Editing a minibinder against a putative bacterial nuclease

The target was a putative bacterial nuclease of the restriction endonuclease-like (RecB) superfamily.

Target sequence: MNKNTAYGNKFIDTLAQEIKLAFPEAKGYSARNLRYMKRFAREITDQNFLQTVSAKLPWSHNLVLIEKLKTMESRYWYGVKAIENGWSVAVLEHQIATGLIDREQGGKL

Starting binder sequence: MSPEDIIKLLKIFIKVLKKSYSSPDIDEFIKDVMEELKKNPTKNTLRIVVIKILRYSDEVEKEEDDQ

In silico complex, binder last:
Amino acid sequence: MNKNTAYGNKFIDTLAQEIKLAFPEAKGYSARNLRYMKRFAREITDQNFLQTVSAKLPWSHNLVLIEKLKTMESRYWYGVKAIENGWSVAVLEHQIATGLIDREQGGKL
Amino acid sequence: MSPEDIIKLLKIFIKVLKKSYSSPDIDEFIKDVMEELKKNPTKNTLRIVVIKILRYSDEVEKEEDDQ
């Protein structure tokens, strides 16, 4: 039987509370964002991606890459495009949703 | 954030990690991530170390869940 207390959820919730108490003006350490960062850490083990693409983007962009894309190839491709073009997170989401990778690689034709 | 604030923030991560998990290598892991941050206490280094901490928590939870 799963315990249902999900130690990761308790860890994350406690962490978010402690950070907010110590650094009330720090943004980005909400429980929701910490859960996304944990999912990111679980799914992204490629050190080259972490050191190059991930490090050059805000957390919001990194979370979109994980949430909206399934392969490391597409995550790298869109991440590089976001860096090169200075995309906001909204633009990144739009380009993913409209399949920019397919249009640039000519797969639609 | 100042270097001192960055280190304080990591200490919060460490405090909560130790309260949340029991693992035989946790003290050595903590030593390693603190040393890494202290060598270069920047936001980029903090991001890398935070990713390592969150990955560690996931690994420990997976091991506990398998038991």

All structures and outcomes here were predicted by computation, and none was measured in an experiment.

The first variant, R47M+S57A in helix 3, was predicted to bind about as well as the reference, meaning the best design so far, initially the starting binder. Arg47 had hydrogen-bonded to the backbone of target Ser54 and Leu57. Methionine gave up those bonds but still lay against target Trp59, and binder Asn44 gained a bond to the backbone of target Ala55, perhaps compensating. Ala57 touched target Phe11 as serine had. Neither edit was kept.

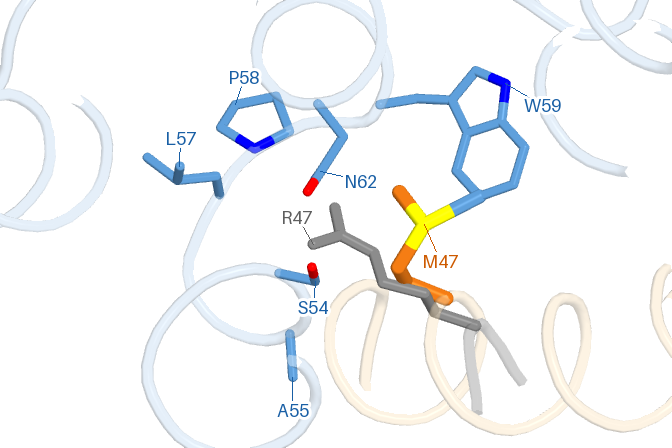
R47M, with the old side chain in gray, the new one in orange, and target residues including Ser54, Leu57 and Trp59 in blue. Throughout, dashed lines are the polar contacts of just the one model drawn; the text counts only contacts that most of the models share.

Carrying V16I+E64Q, the binder was expected to engage the target much as before. In helix 1, Ile16 met the same target residues as valine (Phe11, Thr14, Leu15 and Glu18), suggesting room for an extra carbon but little reward for it. Position 64 lost only a glancing contact with target Tyr7. The reference stayed unchanged.

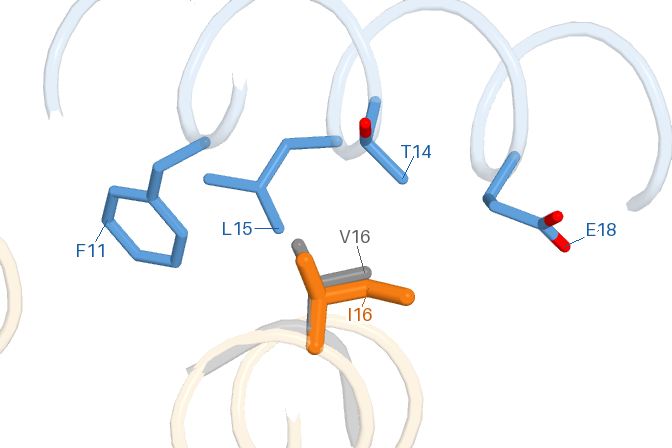
V16I beside target Phe11, Thr14, Leu15 and Glu18.

T45Q+R55G, both in helix 3, was predicted to strengthen binding. Gln45 grazed target Gln51 and Ala55, where threonine had made no lasting contact. Gly55 surrendered arginine's hydrogen bonds to the backbone of target Ala41 and Ile44. Elsewhere, binder Glu36 bonded to target Gln51, binder Asn44 bonded to the backbone of target Ala55, and binder Leu46 met target Tyr29. Removing a bulky side chain may have let the helix settle better, although neither edit was tested alone. This variant became the reference.

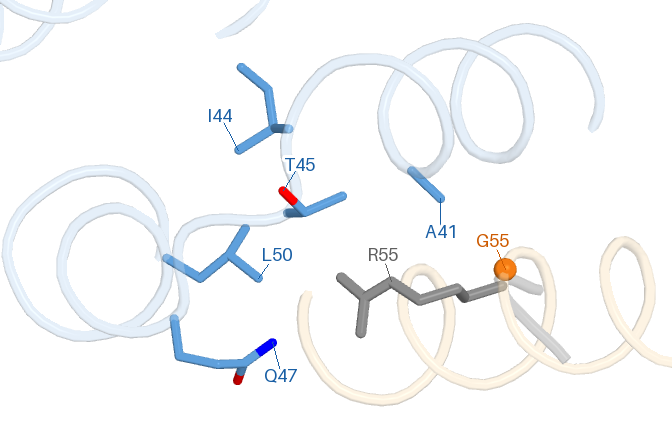
R55G near target Ala41, Ile44 and Gln47.

The computed outcome for K43I+R47I, relative to the new reference, was a loss. Ile47 retained target Trp59 but lacked arginine's contact with target Met37 and its hydrogen bonds to target Ser54 and Leu57. Target Tyr29 lost a light touch from binder Lys43 and packing from binder Leu46 and Val50. The shorter, branched isoleucines may have fitted this part of helix 3 less well. Both edits were dropped.

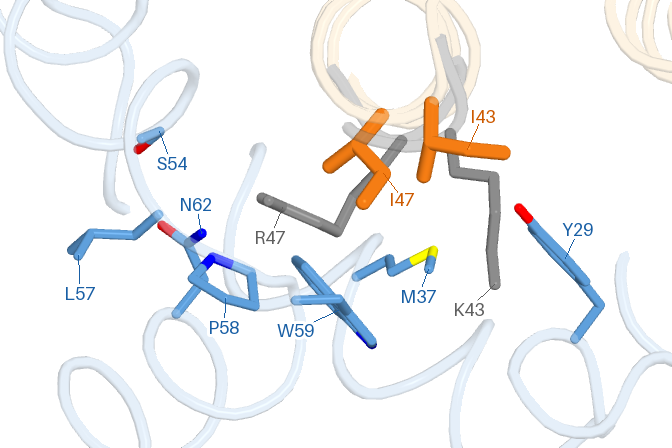
K43I+R47I with target Tyr29, Met37, Ser54, Leu57 and Trp59.

Following K8G+K52G, the binder was predicted to bind far more weakly. Lys8 had rested against target Phe23, and Lys52 had hydrogen-bonded to target Gln47. The variant could not be placed reliably on the target, so its contacts were unknown. Glycine removes the side chain and makes the backbone more flexible, which may have weakened helices 1 and 3 together. The pair was discarded.

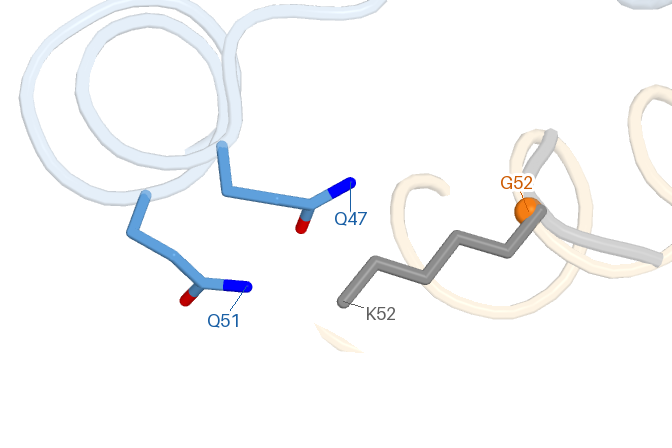
K52G with target Gln47 and Gln51.

With L9V+V50T introduced, the modelled affinity fell. In helix 1, Val9 still reached target Ile19, Phe23 and Tyr29, while Thr50 in helix 3 exchanged target Tyr29 for Met37. Binder Asp5 and Ile12 lost their packing against target Phe23 and Glu18, respectively. A smaller side chain and a new hydroxyl may have loosened the fit around this nonpolar patch. The reference was retained.

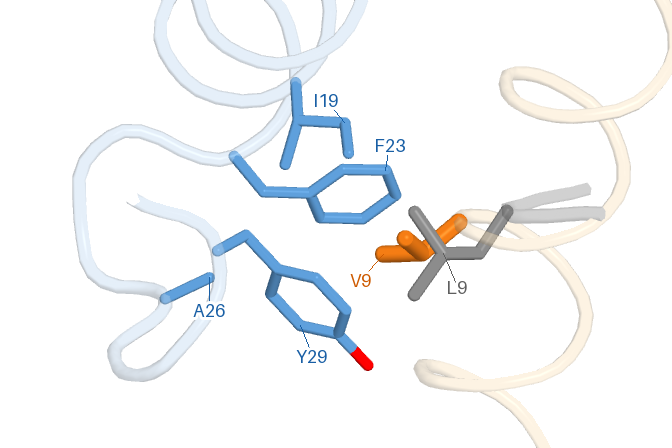
L9V among target Ile19, Phe23, Ala26 and Tyr29.

The predicted interface for L9M+R47M was better than that of the reference. Met9 kept leucine's target partners, Ile19, Phe23 and Tyr29. Met47 held on to target Trp59 while losing arginine's hydrogen bonds and its contact with target Met37. No new contact explained the gain, though flexible methionine may have adapted better to the aromatic rings. R47M had brought no gain with a different partner edit and background, which hinted at a role for Met9 without isolating it. Both edits entered the reference.

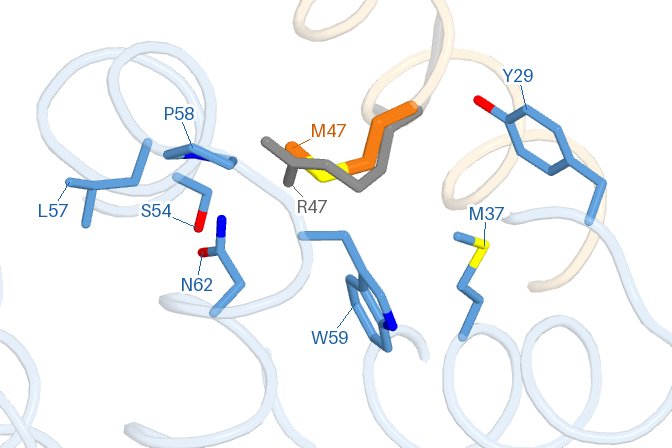
R47M with target Met37, Ser54, Leu57 and Trp59.

Bearing F13N+I53V, the binder was expected to bind much less readily. Phe13 in helix 1 had nestled among target Leu15, Ile19, Tyr29 and Leu34, of which the small, polar asparagine reached only Leu15. Val53 lost isoleucine's faint contact with target Phe11, and the salt bridge from binder Lys15 to target Glu18 disappeared. Poorer coverage of the nonpolar surface was a plausible cause. Neither edit was carried forward.

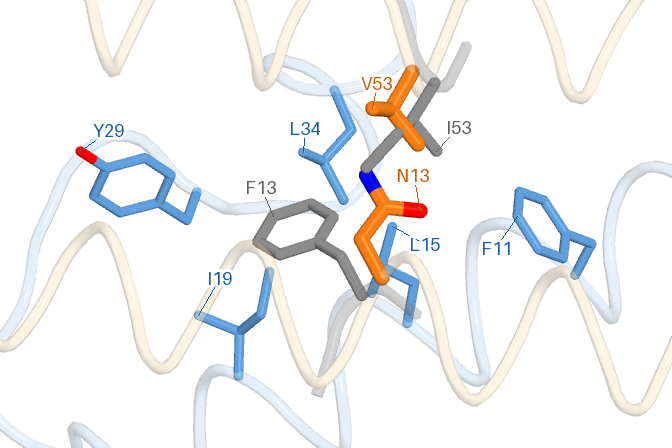
F13N+I53V with target Phe11, Leu15, Ile19, Tyr29 and Leu34.

In the calculations, V50T+K52Q weakened binding greatly. Thr50 left target Tyr29 and only skimmed target Met37. Gln52 formed a hydrogen bond to target Gln47, which lysine had merely brushed in this reference. Meanwhile, binder Ile12, Leu46 and Ile51 lost their respective contacts with target Ile19, Tyr29 and Met37. The new bond apparently could not offset the lost packing, and the variant was set aside.

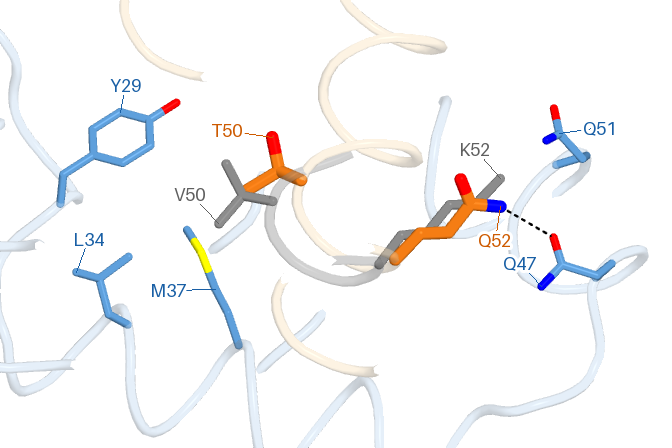
V50T+K52Q with target Tyr29, Met37, Gln47 and Gln51.

For F13N+V50T, the predicted comparison with the reference was about even. Asn13 again reached only target Leu15, but this time Thr50 stayed against target Tyr29, and binder Leu54 gained contacts with target Phe11 and Ile12. That rearrangement may have compensated, although the contacts did not fully explain why edits from losing variants were tolerated together. Neither Phe13 nor Val50 appeared indispensable, but the reference kept both.

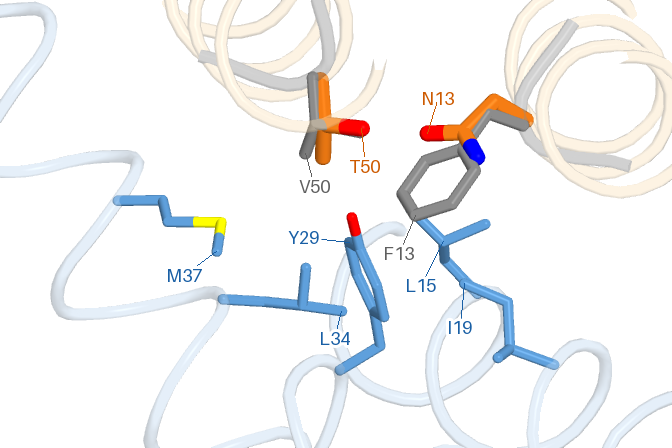
F13N+V50T with target Leu15, Ile19, Tyr29, Leu34 and Met37.

After I12T+K52Q, modelled binding was far weaker. Binder Ile12 had lain against target Glu18, Ile19 and Phe23, whereas the smaller, more polar threonine made only marginal contacts. Gln52 again bonded to target Gln47, but binder Asp5 parted from target Phe23, and binder Leu46 from target Tyr29. Reduced packing along helix 1 was a reasonable explanation, though K52Q had also accompanied an earlier large loss. The edits were rejected.

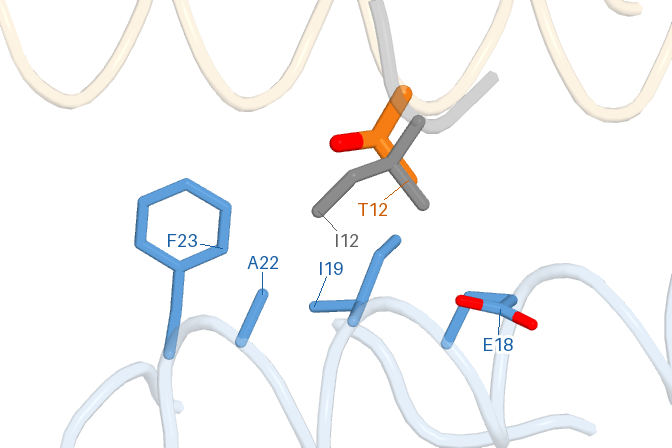
I12T beside target Glu18, Ile19, Ala22 and Phe23.

With I51Y+L54I in place, the predicted affinity dropped sharply. In the middle of helix 3, Tyr51 kept target Met37 and Phe40 but traded Ala41 for Trp59. Ile54 kept target Met37 and Lys38 but lost Leu34. Helix 1 also shed contacts with target Glu18, Ile19 and Tyr29, suggesting that added bulk or altered branching had shifted the whole binder. The reference stood.

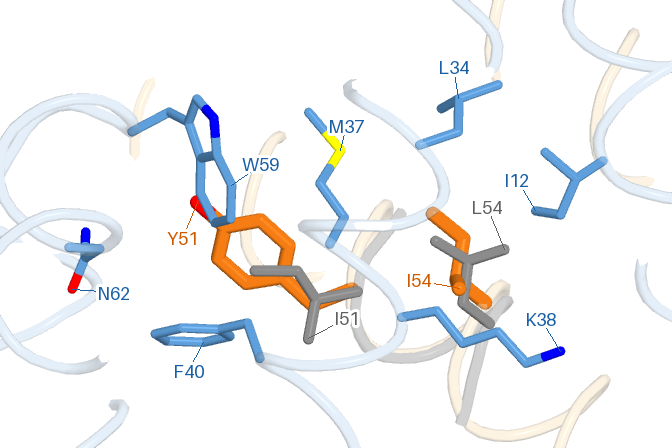
I51Y+L54I with target Leu34, Met37, Lys38, Phe40 and Trp59.

The computed interface for G55I+D58W was far worse than that of the reference. Ile55 pressed against target Ala41, which glycine had scarcely touched. Trp58 lay along target Lys38 and Arg42 and bonded to the Lys38 backbone, but its neutral ring could not replace aspartate's salt bridges to those residues. Lost charge pairing, crowding along helix 3, or both could have been responsible. Neither edit was adopted.

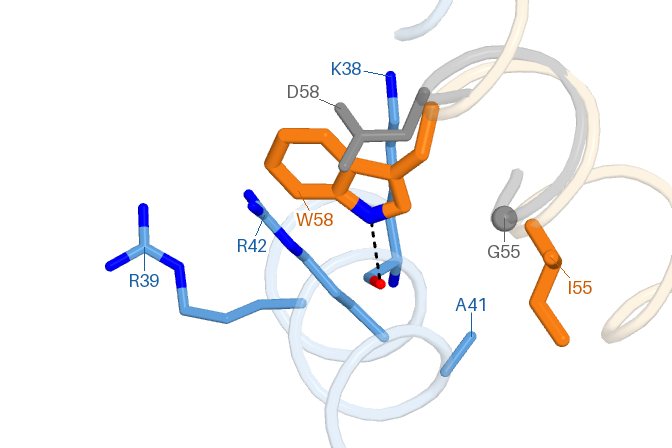
G55I+D58W with target Lys38, Arg39, Ala41 and Arg42.

Given L54V+D58F, the binder was expected to engage the target far less readily. The shorter Val54 lost target Leu34 and Met37, touching target Ile12 and Lys38. Phe58, like tryptophan before it, lay against target Lys38 and Arg42 without salt bridges. This again suggested that the basic patch preferred an acidic partner, although the smaller residue at binder position 54 could also have contributed. The pair was dropped.

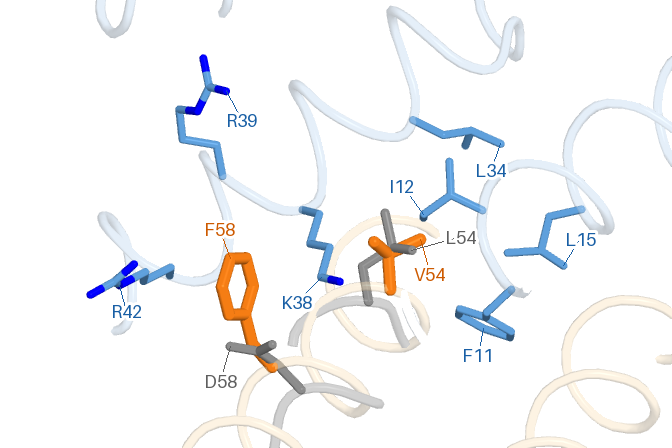
L54V+D58F with target Ile12, Leu34, Lys38 and Arg42.

K8R+D65E was predicted to leave binding essentially unchanged. Arg8 rested on target Phe23 as lysine had, and the longer Glu65, near the end of helix 3, made fuller contact with target Asn4. Both edits preserved charge at the rim of the interface, which probably explained their tolerance. They were not carried forward.

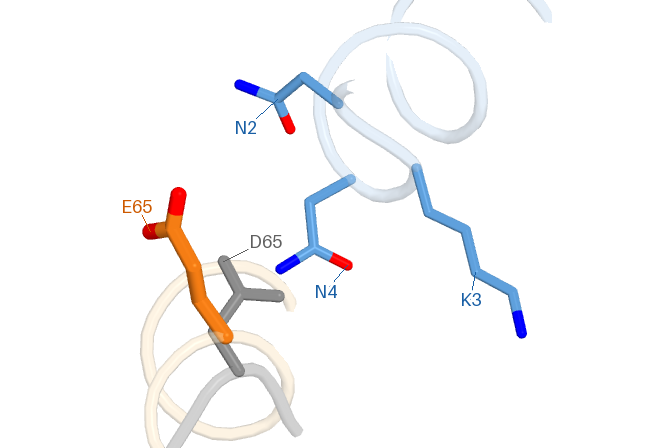
D65E near target Asn2, Lys3 and Asn4.

Against the reference, the predicted result for F13I+G55V was a large loss. Ile13 retained target Leu15 and Ile19 but fell short of Tyr29 and Leu34. Val55 leaned on target Ala41, and the salt bridges from binder Lys15 to target Glu18 and from binder Glu61 to target Lys38 were lost. Since losing Phe13 had once been tolerated, a branched residue at position 55 was a plausible contributor, as with G55I. The variant was discarded.

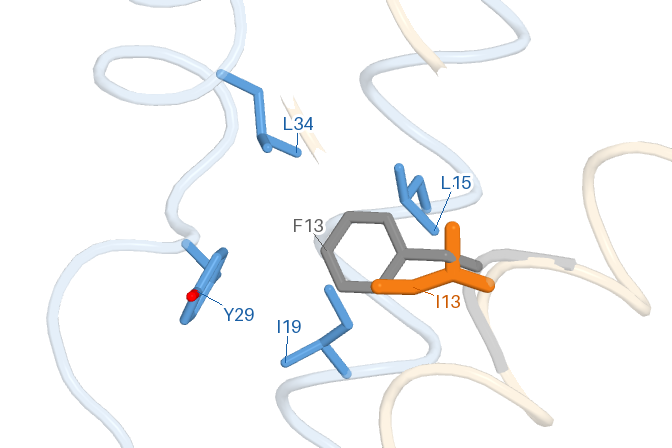
F13I among target Leu15, Ile19, Tyr29 and Leu34.

Following V16Q+E61N, the binder was computed to bind much more weakly. Gln16 lost target Thr14 and placed a polar amide beside target Phe11 and Leu15. The shorter, neutral Asn61 gave up the salt bridge to target Lys38 and only grazed target Tyr7 and Gly8. Binder Ile12 also came away from target Ile19 and Phe23. Either edit might have driven the decline, and neither was kept.

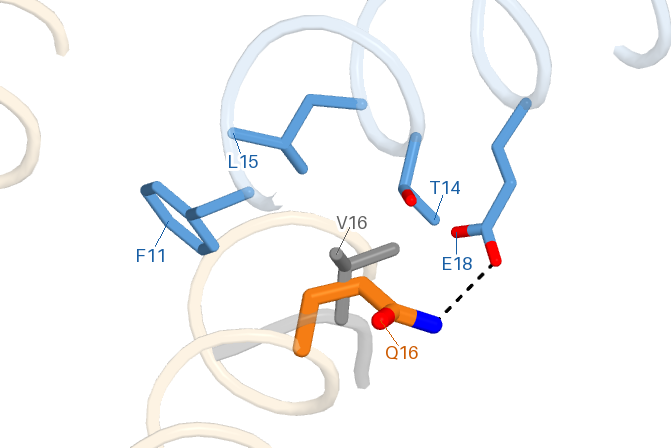
V16Q beside target Phe11, Thr14, Leu15 and Glu18.

The best design overall carried L9M+T45Q+R47M+R55G. It was predicted to bind far better than the starting binder, and its interface was modelled with confidence.

Final binder sequence: MSPEDIIKMLKIFIKVLKKSYSSPDIDEFIKDVMEELKKNPTKNQLMIVVIKILGYSDEVEKEEDDQ

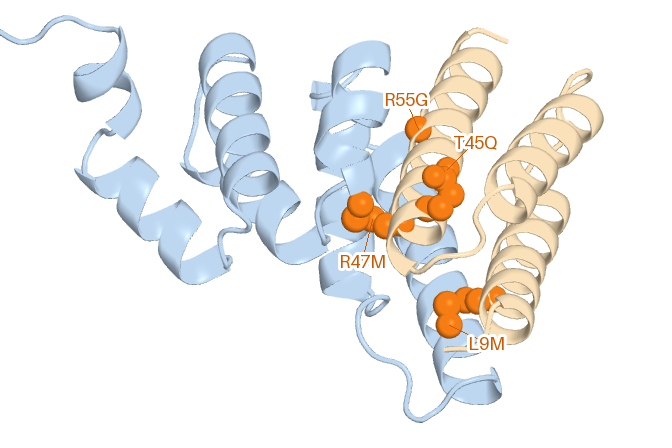
The final complex, with the target in pale blue, the binder in pale orange, and side chains that differ from the start as orange spheres.

Taken together, the predictions favored a closely fitted nonpolar face across two helices, with complementary charges at its edges. Because edits came in pairs, preferences at single positions remained inferences. On helix 1, binder Met9, Ile12 and Phe13 covered the patch around target Ile19, Phe23 and Tyr29. Valine or isoleucine suited position 16 beside target Phe11 and Leu15, and binder Lys15 paired with target Glu18.

On helix 3, the predictions favored Met47 against target Trp59, Leu46 and Val50 against target Tyr29, and Ile51 and Leu54 around target Met37. They also favored glycine at position 55 opposite target Ala41, which arrived together with Gln45, and acidic Asp58 and Glu61 facing the basic patch of target Lys38 and Arg42.

The binder changes to avoid, by these predictions, were smaller or polar residues in the nonpolar face (F13N+V50T being the tolerated exception), reshaped side chains at 51 and 54, branched residues at 55, and loss of negative charge at 58 or 61. Every variant that replaced Lys52 also fared badly. Throughout, an added hydrogen bond seemed to count for little when packing was lost elsewhere.